Designing a minibinder against an Aeromonas ABC transporter substrate-binding protein

The target is an ABC transporter substrate-binding protein from Aeromonas.

Target sequence: RSAQARMLGPVERLGIPVFYSEPTDFASLATEMRSLGHLLGLTPRADEQARAYLTRLDALAARYGEPKPLSVFYQLWYPPLTSVNNSTWPGQAITLCGGRNIMATTGAAYPQVGLEQVIKANPGLILAGGQDPSVLDHWRQWPMLDAVKHQRLALINADELHRFTPRALNAVEQICEAIEDAHTGQGAD

Starting binder sequence: MTPEEYLERFLRKLLRKGYISVFVLKGEDELYVAASDGDDATMYEFDPDDLSFESYPYFSSSSQ

The two are predicted to dock like this:
Amino acid sequence: RSAQARMLGPVERLGIPVFYSEPTDFASLATEMRSLGHLLGLTPRADEQARAYLTRLDALAARYGEPKPLSVFYQLWYPPLTSVNNSTWPGQAITLCGGRNIMATTGAAYPQVGLEQVIKANPGLILAGGQDPSVLDHWRQWPMLDAVKHQRLALINADELHRFTPRALNAVEQICEAIEDAHTGQGAD
Amino acid sequence: MTPEEYLERFLRKLLRKGYISVFVLKGEDELYVAASDGDDATMYEFDPDDLSFESYPYFSSSSQ
Repeated sequence: RSAQARMLGPVERLGIPVFYSEPTDFASLATEMRSLGHLLGLTPRADEQARAYLTRLDALAARYGEPKPLSVFYQLWYPPLTSVNNSTWPGQAITLCGGRNIMATTGAAYPQVGLEQVIKANPGLILAGGQDPSVLDHWRQWPMLDAVKHQRLALINADELHRFTPRALNAVEQICEAIEDAHTGQGAD
Repeated sequence: MTPEEYLERFLRKLLRKGYISVFVLKGEDELYVAASDGDDATMYEFDPDDLSFESYPYFSSSSQ
């Protein structure tokens, strides 16, 4: 029984309404923003921000969405080494930005991955979500990796990517910029 | 103190602040409290391991 399930007791005792949020993609977040705006008594502001959000999402896709021959590994956390498939927000962001997630089609959304598997795949870029850039330091033990050789290890602000707010596109843009930078540097070796 | 006791104390204090709308937003492994005064919306993110809340504006352009 999870600690999160026990958290609803005080909420129920105080009569505070509970709303469940599970947007499935970046576009559906705009629908959620409008719904939350209604619940918060801020409908005109939420409508305006949802429109701006969708415009920015379209602009990012237009600017960065051309498919690139760049393979990407996203480190969700370590240890254990855990990644993401394309049903997740980071996987969708990589696709939107024209990269290829090496774990795209795994059945699990958050697969545990062996270091040997990543080394054999030899991704051109390694991304990590988090606040601490040292989470990527362990990759430097593998100097034969393209991402390591060319210093294509980038930290993405995980808070923005994992929160249900309009700021999620800030993290998408960081991913797009990292992919673009890695792509323009391909073949420099 | 337990995470449940901490959350209850926080929610009781929050309800006294005069917000016009307060509700809990539950994700798979996340718990947020969304609160509005009619002009702005604040999100409070609960960390049950640290017994803390982090707050931030929900809308990006008016609360920063």

All structures and binding outcomes described here are computed predictions rather than measurements.

The first variant combines K26A and F59L. Binder Lys26 lies against target Gln4 and Tyr20 and pairs its backbone with Phe19 and Ser21. Binder Phe59, in another loop, touches target Leu42, Arg45, Ala46 and Gln49. Predicted affinity is about the same, so the starting design remains the parent sequence, the best so far and the basis for further edits. Ala26 keeps the backbone pairing and Leu59 still reaches target Leu42 and Arg45, which may explain the tolerance.

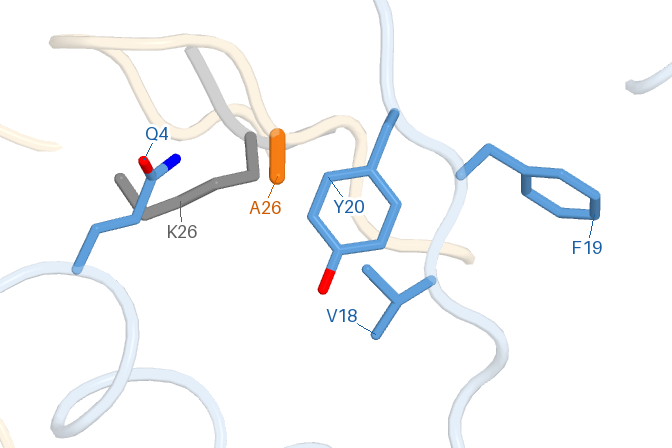
K26A is shown with the old side chain in gray, the new one in orange, and target Gln4, Phe19 and Tyr20 in blue. Each close-up shows one of several predicted models, with close polar atoms joined by dashes; the text counts only contacts that most of the models share.

R12K changes a residue of the binder's helix that rests on target Leu14. The edit is expected to make little difference and is not kept. Lys12 also meets Leu14, suggesting that either long side chain supplies enough nonpolar surface.

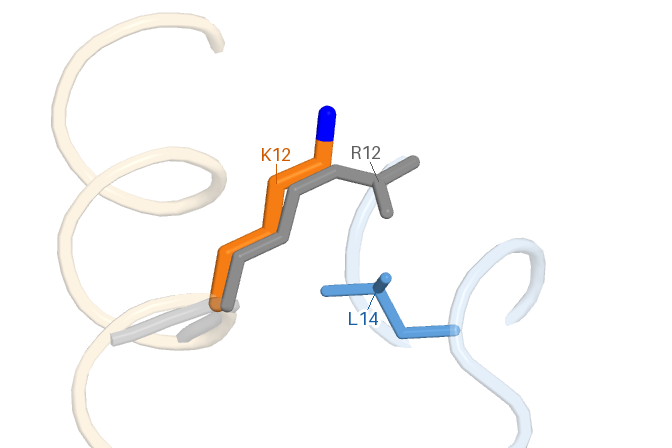
R12K is shown beside target Leu14.

G27S and P48E alter two binder loops. Gly27 only grazes target Ser21 and Phe164, and Pro48 has no lasting contact. Predicted binding is essentially unchanged, and the parent sequence stays. Binder Ser27 hydrogen-bonds to the backbone of target Ser21, while Glu48 just brushes target Gln4. The new bond may merely replace one to water.

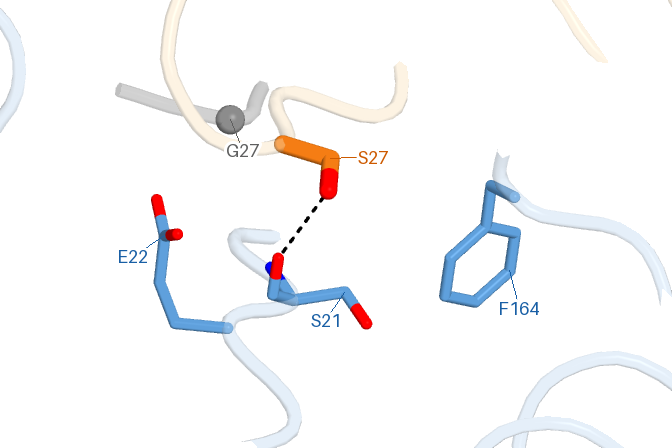
G27S is shown with target Ser21, Glu22 and Phe164.

Y58N replaces a binder loop tyrosine that contacts target Leu36, Thr165 and Pro166. Predicted affinity holds level, and the edit is set aside. Asn58 hydrogen-bonds to target Gln49 and the backbone of Phe164, so polar contacts may offset the loss of the ring.

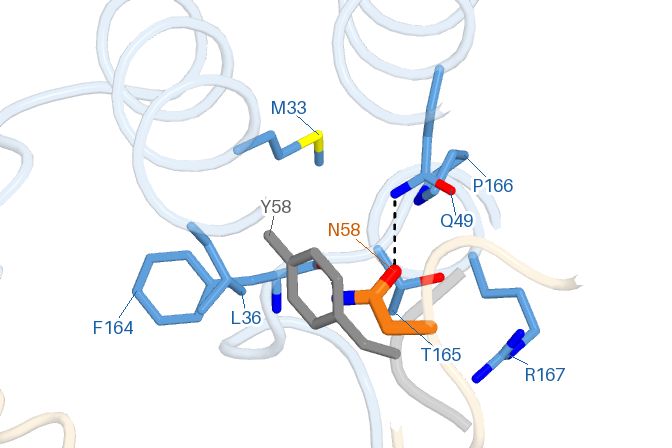
Y58N is shown among target Leu36, Gln49, Phe164, Thr165 and Pro166.

L11Q changes a binder helix leucine nestled among target Val11, Leu14 and Ile16. It is predicted to weaken binding and is dropped. Gln11 retains only Ile16, and binder Glu4 and Glu8 lose their salt bridges to target Arg6 and Arg13. A polar amide probably suits this hydrophobic patch poorly and unsettles the helix against it.

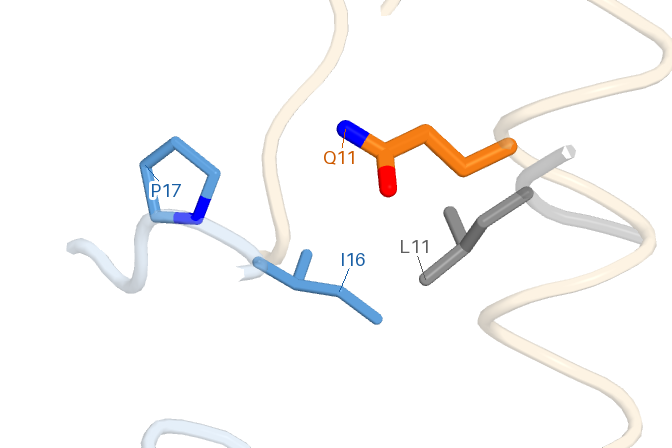
L11Q is shown near target Ile16 and Pro17, with the old binder overlaid on the new pose.

The next variant pairs E4H with E30Q. In the binder's helix, Glu4 touches target Met7 and forms a salt bridge with Arg6, while binder loop residue Glu30 skims target Gln4. The pair is expected neither to help nor to hurt and is not kept. His4 retains Met7, the Gln30 backbone bonds to Gln4, and the binder shifts position. The salt bridge appears dispensable.

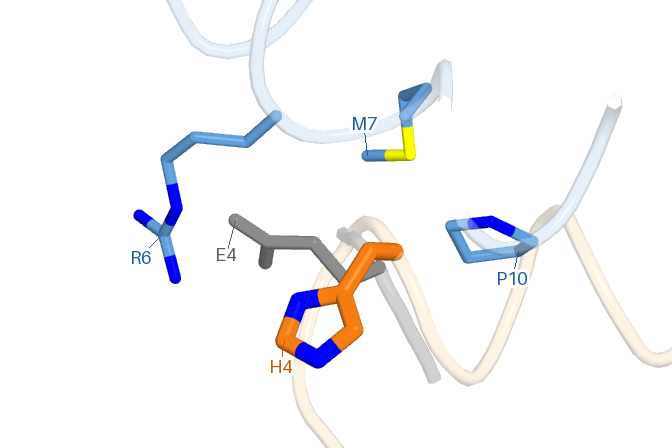
E4H is shown with target Arg6, Met7 and Pro10.

I20R and F23W both fall in the binder's first strand. Ile20 hardly reaches target Leu40, whereas Phe23 contacts target Pro17, Phe19, Leu36, Leu39 and Leu40. Predicted affinity is higher, and this variant becomes the parent sequence. Trp23 lies against target Pro17, Val18, Phe19 and Leu39, while Arg20 finds no stable partner. The larger ring may fit this nonpolar surface better, but neither edit is tested alone.

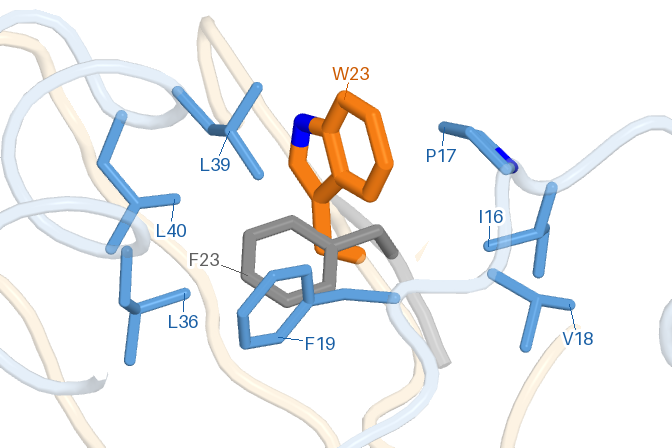
F23W is shown among target Pro17, Val18, Phe19, Leu36, Leu39 and Leu40.

L25F and Y58M change a strand residue and a loop residue of the binder that both touch target Leu36 and Phe164. Tyr58 also bonds to the Phe164 backbone. Predicted binding stays about level, and neither edit is retained. Phe25 adds target Phe19 and Ser21, and Met58 meets target Leu36 and Leu40. Binder Phe59 meanwhile loses target Met33, Leu36 and Gly37, so gains and losses may cancel.

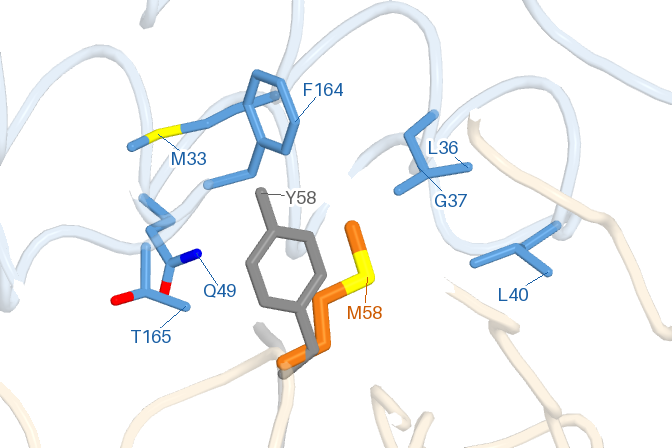
Y58M is shown with target Leu36, Leu40, Gln49 and Phe164.

Y56F removes the hydroxyl from a tyrosine in the binder's fourth strand that leans on target Arg167. Little change in affinity is predicted, and the parent sequence stands. Phe56 contacts target Thr165 instead, suggesting that the hydroxyl contributes little.

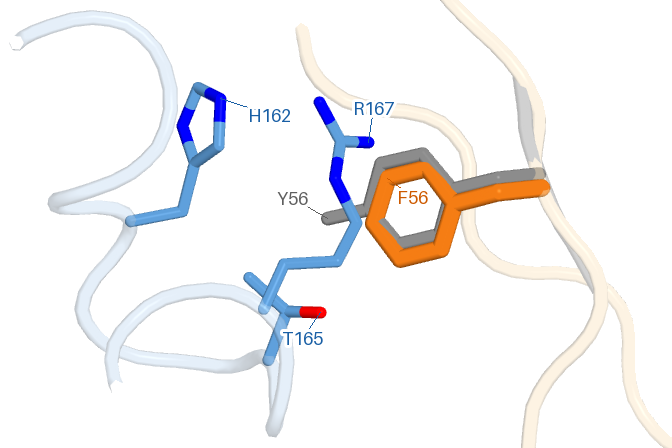
Y56F is shown near target His162, Thr165 and Arg167.

S21V and L25V place two valines in the binder's first strand, where Ser21 touches target Leu40 and Leu25 touches target Leu36 and Phe164. The pair is predicted to strengthen binding and is carried forward. The binder shifts, bringing Val21 onto target Ile16. Val25 now contacts target Gln4 and Tyr20 and takes over the backbone pairing with Phe19 and Ser21 originally made by binder Lys26. The strand thus appears to slip by one residue. Valine's preference for strands may favor this alignment, though the credit belongs to the pair.

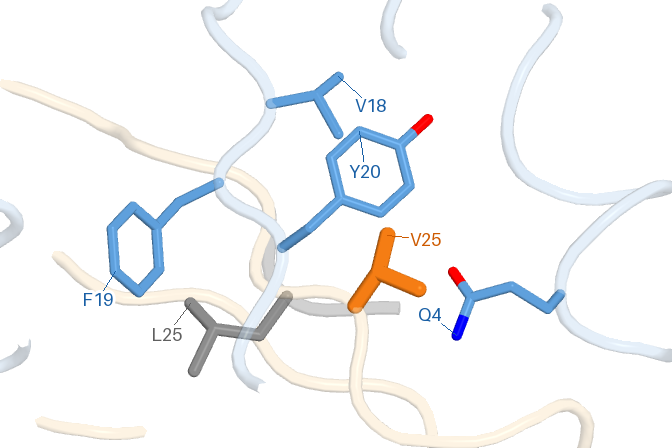
L25V is shown with target Gln4, Phe19 and Tyr20, with the old binder overlaid on the new pose.

P57E replaces a proline in the binder's fourth strand that touches target Arg167 and bonds to it through the backbone. Predicted affinity is similar, and the edit is not adopted. Glu57 keeps the backbone bond but forms no salt bridge, so its charge apparently adds little.

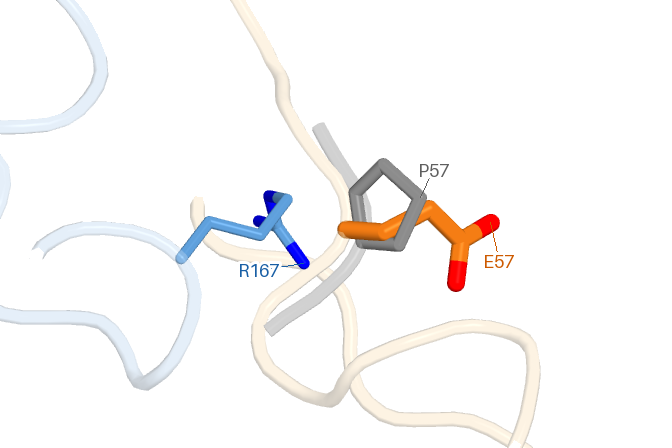
P57E is shown beside target Arg167.

E45K reverses the charge of a residue in the binder's third strand that forms a salt bridge with target Arg163. The edit is expected to be roughly neutral and is left behind. Lys45 has no persistent contact, which suggests that this salt bridge is also expendable.

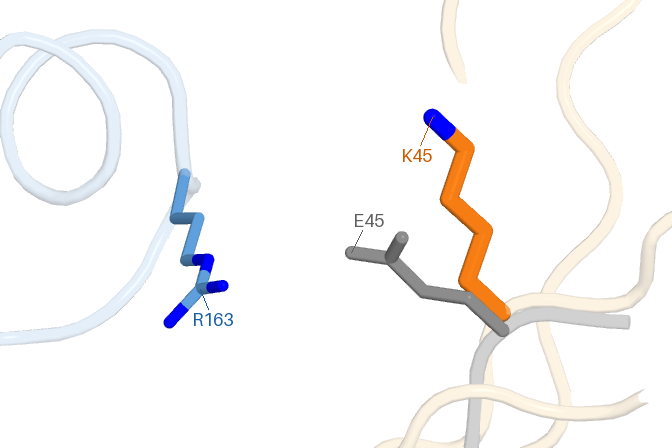
E45K is shown beside target Arg163.

K26R changes the binder loop lysine that, since the strand moved, rests on target Phe164. It is predicted to strengthen binding and joins the parent sequence. Arg26 keeps that contact, forms a salt bridge with target Glu32 and hydrogen-bonds to the backbones of target Arg163 and Phe164. Since the charge is unchanged, the likely advantage is arginine's broad guanidinium group, which can engage several acceptors at once.

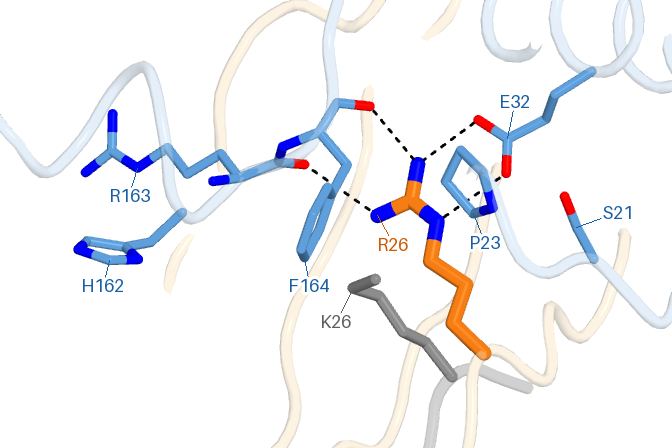
K26R is shown with target Glu32, Arg163 and Phe164.

R12N and R20K replace two binder arginines: Arg12 in the helix, against target Leu14, and Arg20 in the first strand, now against target Leu40 and Gly41. Predicted affinity is lower, and both edits are discarded. Asn12 still touches Leu14, but Lys20 holds no regular contact. Farther away, binder Trp23 loses a hydrogen bond to target Gln4, and binder Arg26 loses its salt bridge to target Glu32. The strand seems less well seated, although either edit could be responsible.

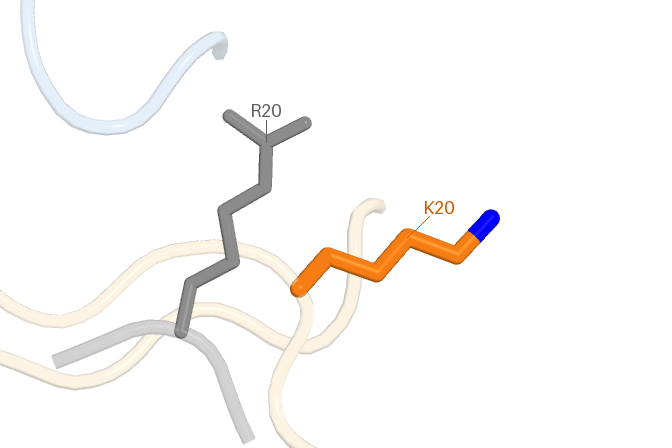
R20K is shown with the old binder overlaid on the new pose and no target residue near enough to draw.

Y56K and F59R exchange two aromatic residues near the binder's C terminus for basic ones. Tyr56 contacts target Arg163 and Thr165. Phe59 sits among target Met33, Arg45, Ala46 and Gln49, with a backbone bond to Arg167. The pair is predicted to weaken binding greatly and is rejected. Neither new residue keeps a stable contact, and the bond from Trp23 to target Gln4 and the Arg26 salt bridge disappear again. Losing both rings while adding positive charge near target arginines is a plausible cause, but the two edits cannot be separated.

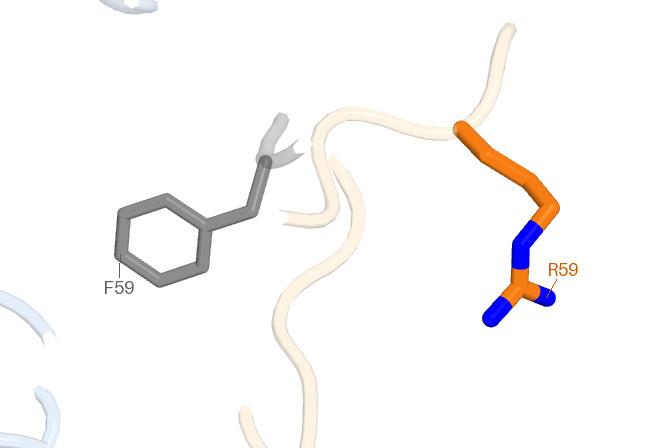
F59R is shown with the old binder overlaid on the new pose and no target residue within drawing range.

E4T and P48K alter the binder's helix and a loop. Glu4 contacts target Met7 and pairs its charge with Arg6, while Pro48 only brushes target Ala3. Expected binding is about the same, and the parent sequence is unchanged. Thr4 touches target Met7 and Pro10, and Lys48 stays peripheral. Binder Glu8 also loses its salt bridge to target Arg13, further suggesting that the helix relies mainly on nonpolar contact.

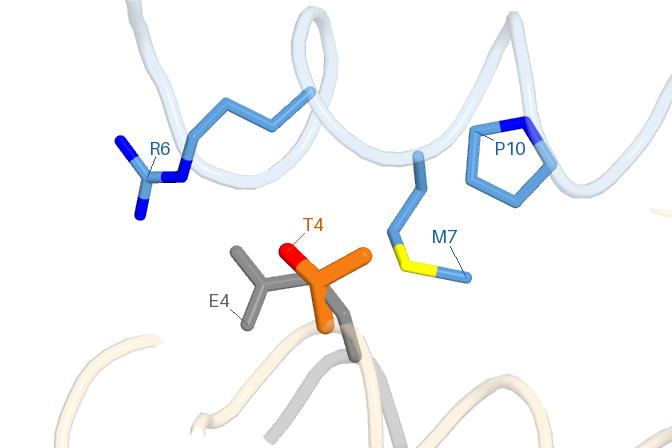
E4T is shown with target Arg6, Met7 and Pro10.

R20E and R26L replace binder Arg20, which lies on target Leu40 and Gly41, and binder Arg26, which engages target Glu32, Arg163 and Phe164. The edits are expected to hurt and are not kept. Glu20 has no lasting partner. Leu26 turns to target Gln4, Leu8 and Tyr20 and pairs its backbone with Phe19 and Ser21, suggesting a return to the original strand alignment. Arg26 may help hold the newer alignment, although the edit at position 20 could also contribute.

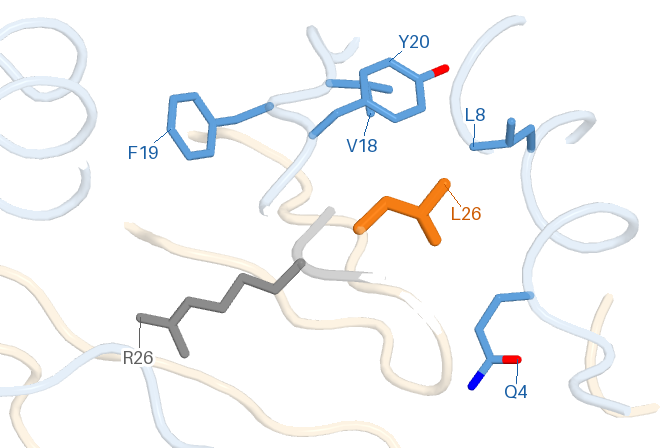
R26L is shown with target Gln4, Leu8, Phe19 and Tyr20, with the old binder overlaid on the new pose.

The best design overall carries I20R, S21V, F23W, L25V and K26R. Its predicted affinity is far higher than that of the starting design, and its interface is modelled with confidence.

Final binder sequence: MTPEEYLERFLRKLLRKGYRVVWVVRGEDELYVAASDGDDATMYEFDPDDLSFESYPYFSSSSQ

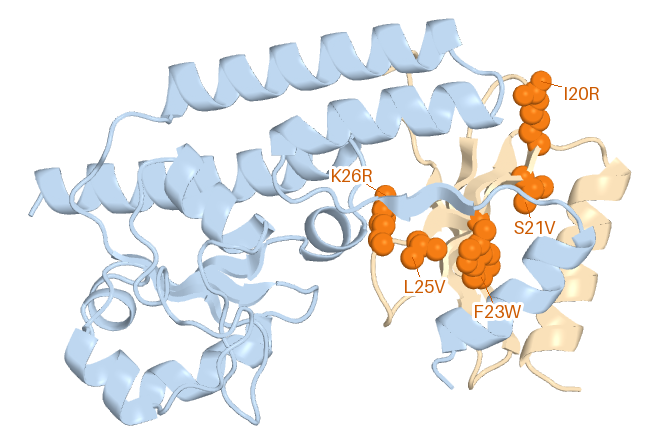
The final complex is shown with the target in pale blue, the binder in pale orange, and side chains that differ from the start as orange spheres.

The predictions favor a binder whose first strand pairs with the backbone of target Pro17, Phe19 and Ser21 and carries hydrophobic side chains on both faces. On one face, binder Val21, Trp23 and Val25 cover target Ile16, Met7, Val11, Val18 and Tyr20. On the other, binder Val22 and Val24 meet the target helix around Leu36. Arginine at binder position 26, reaching target Glu32 and the backbone of Arg163 and Phe164, is the one gain traced to a single edit. Arginine also seems preferred at position 20, though that evidence comes only from paired edits.

Around this strand, the predictions favor leucine at binder position 11 against target Val11, Leu14 and Ile16, and aromatic or nonpolar residues at binder positions 56 and 59. They disfavor a polar amide at position 11 and positive charges placed together at 56 and 59. Binder positions 4, 45, 48, 57 and 58 tolerate the replacements tried, so preserving their contacts appears less important than keeping the hydrophobic patches covered and the strand aligned.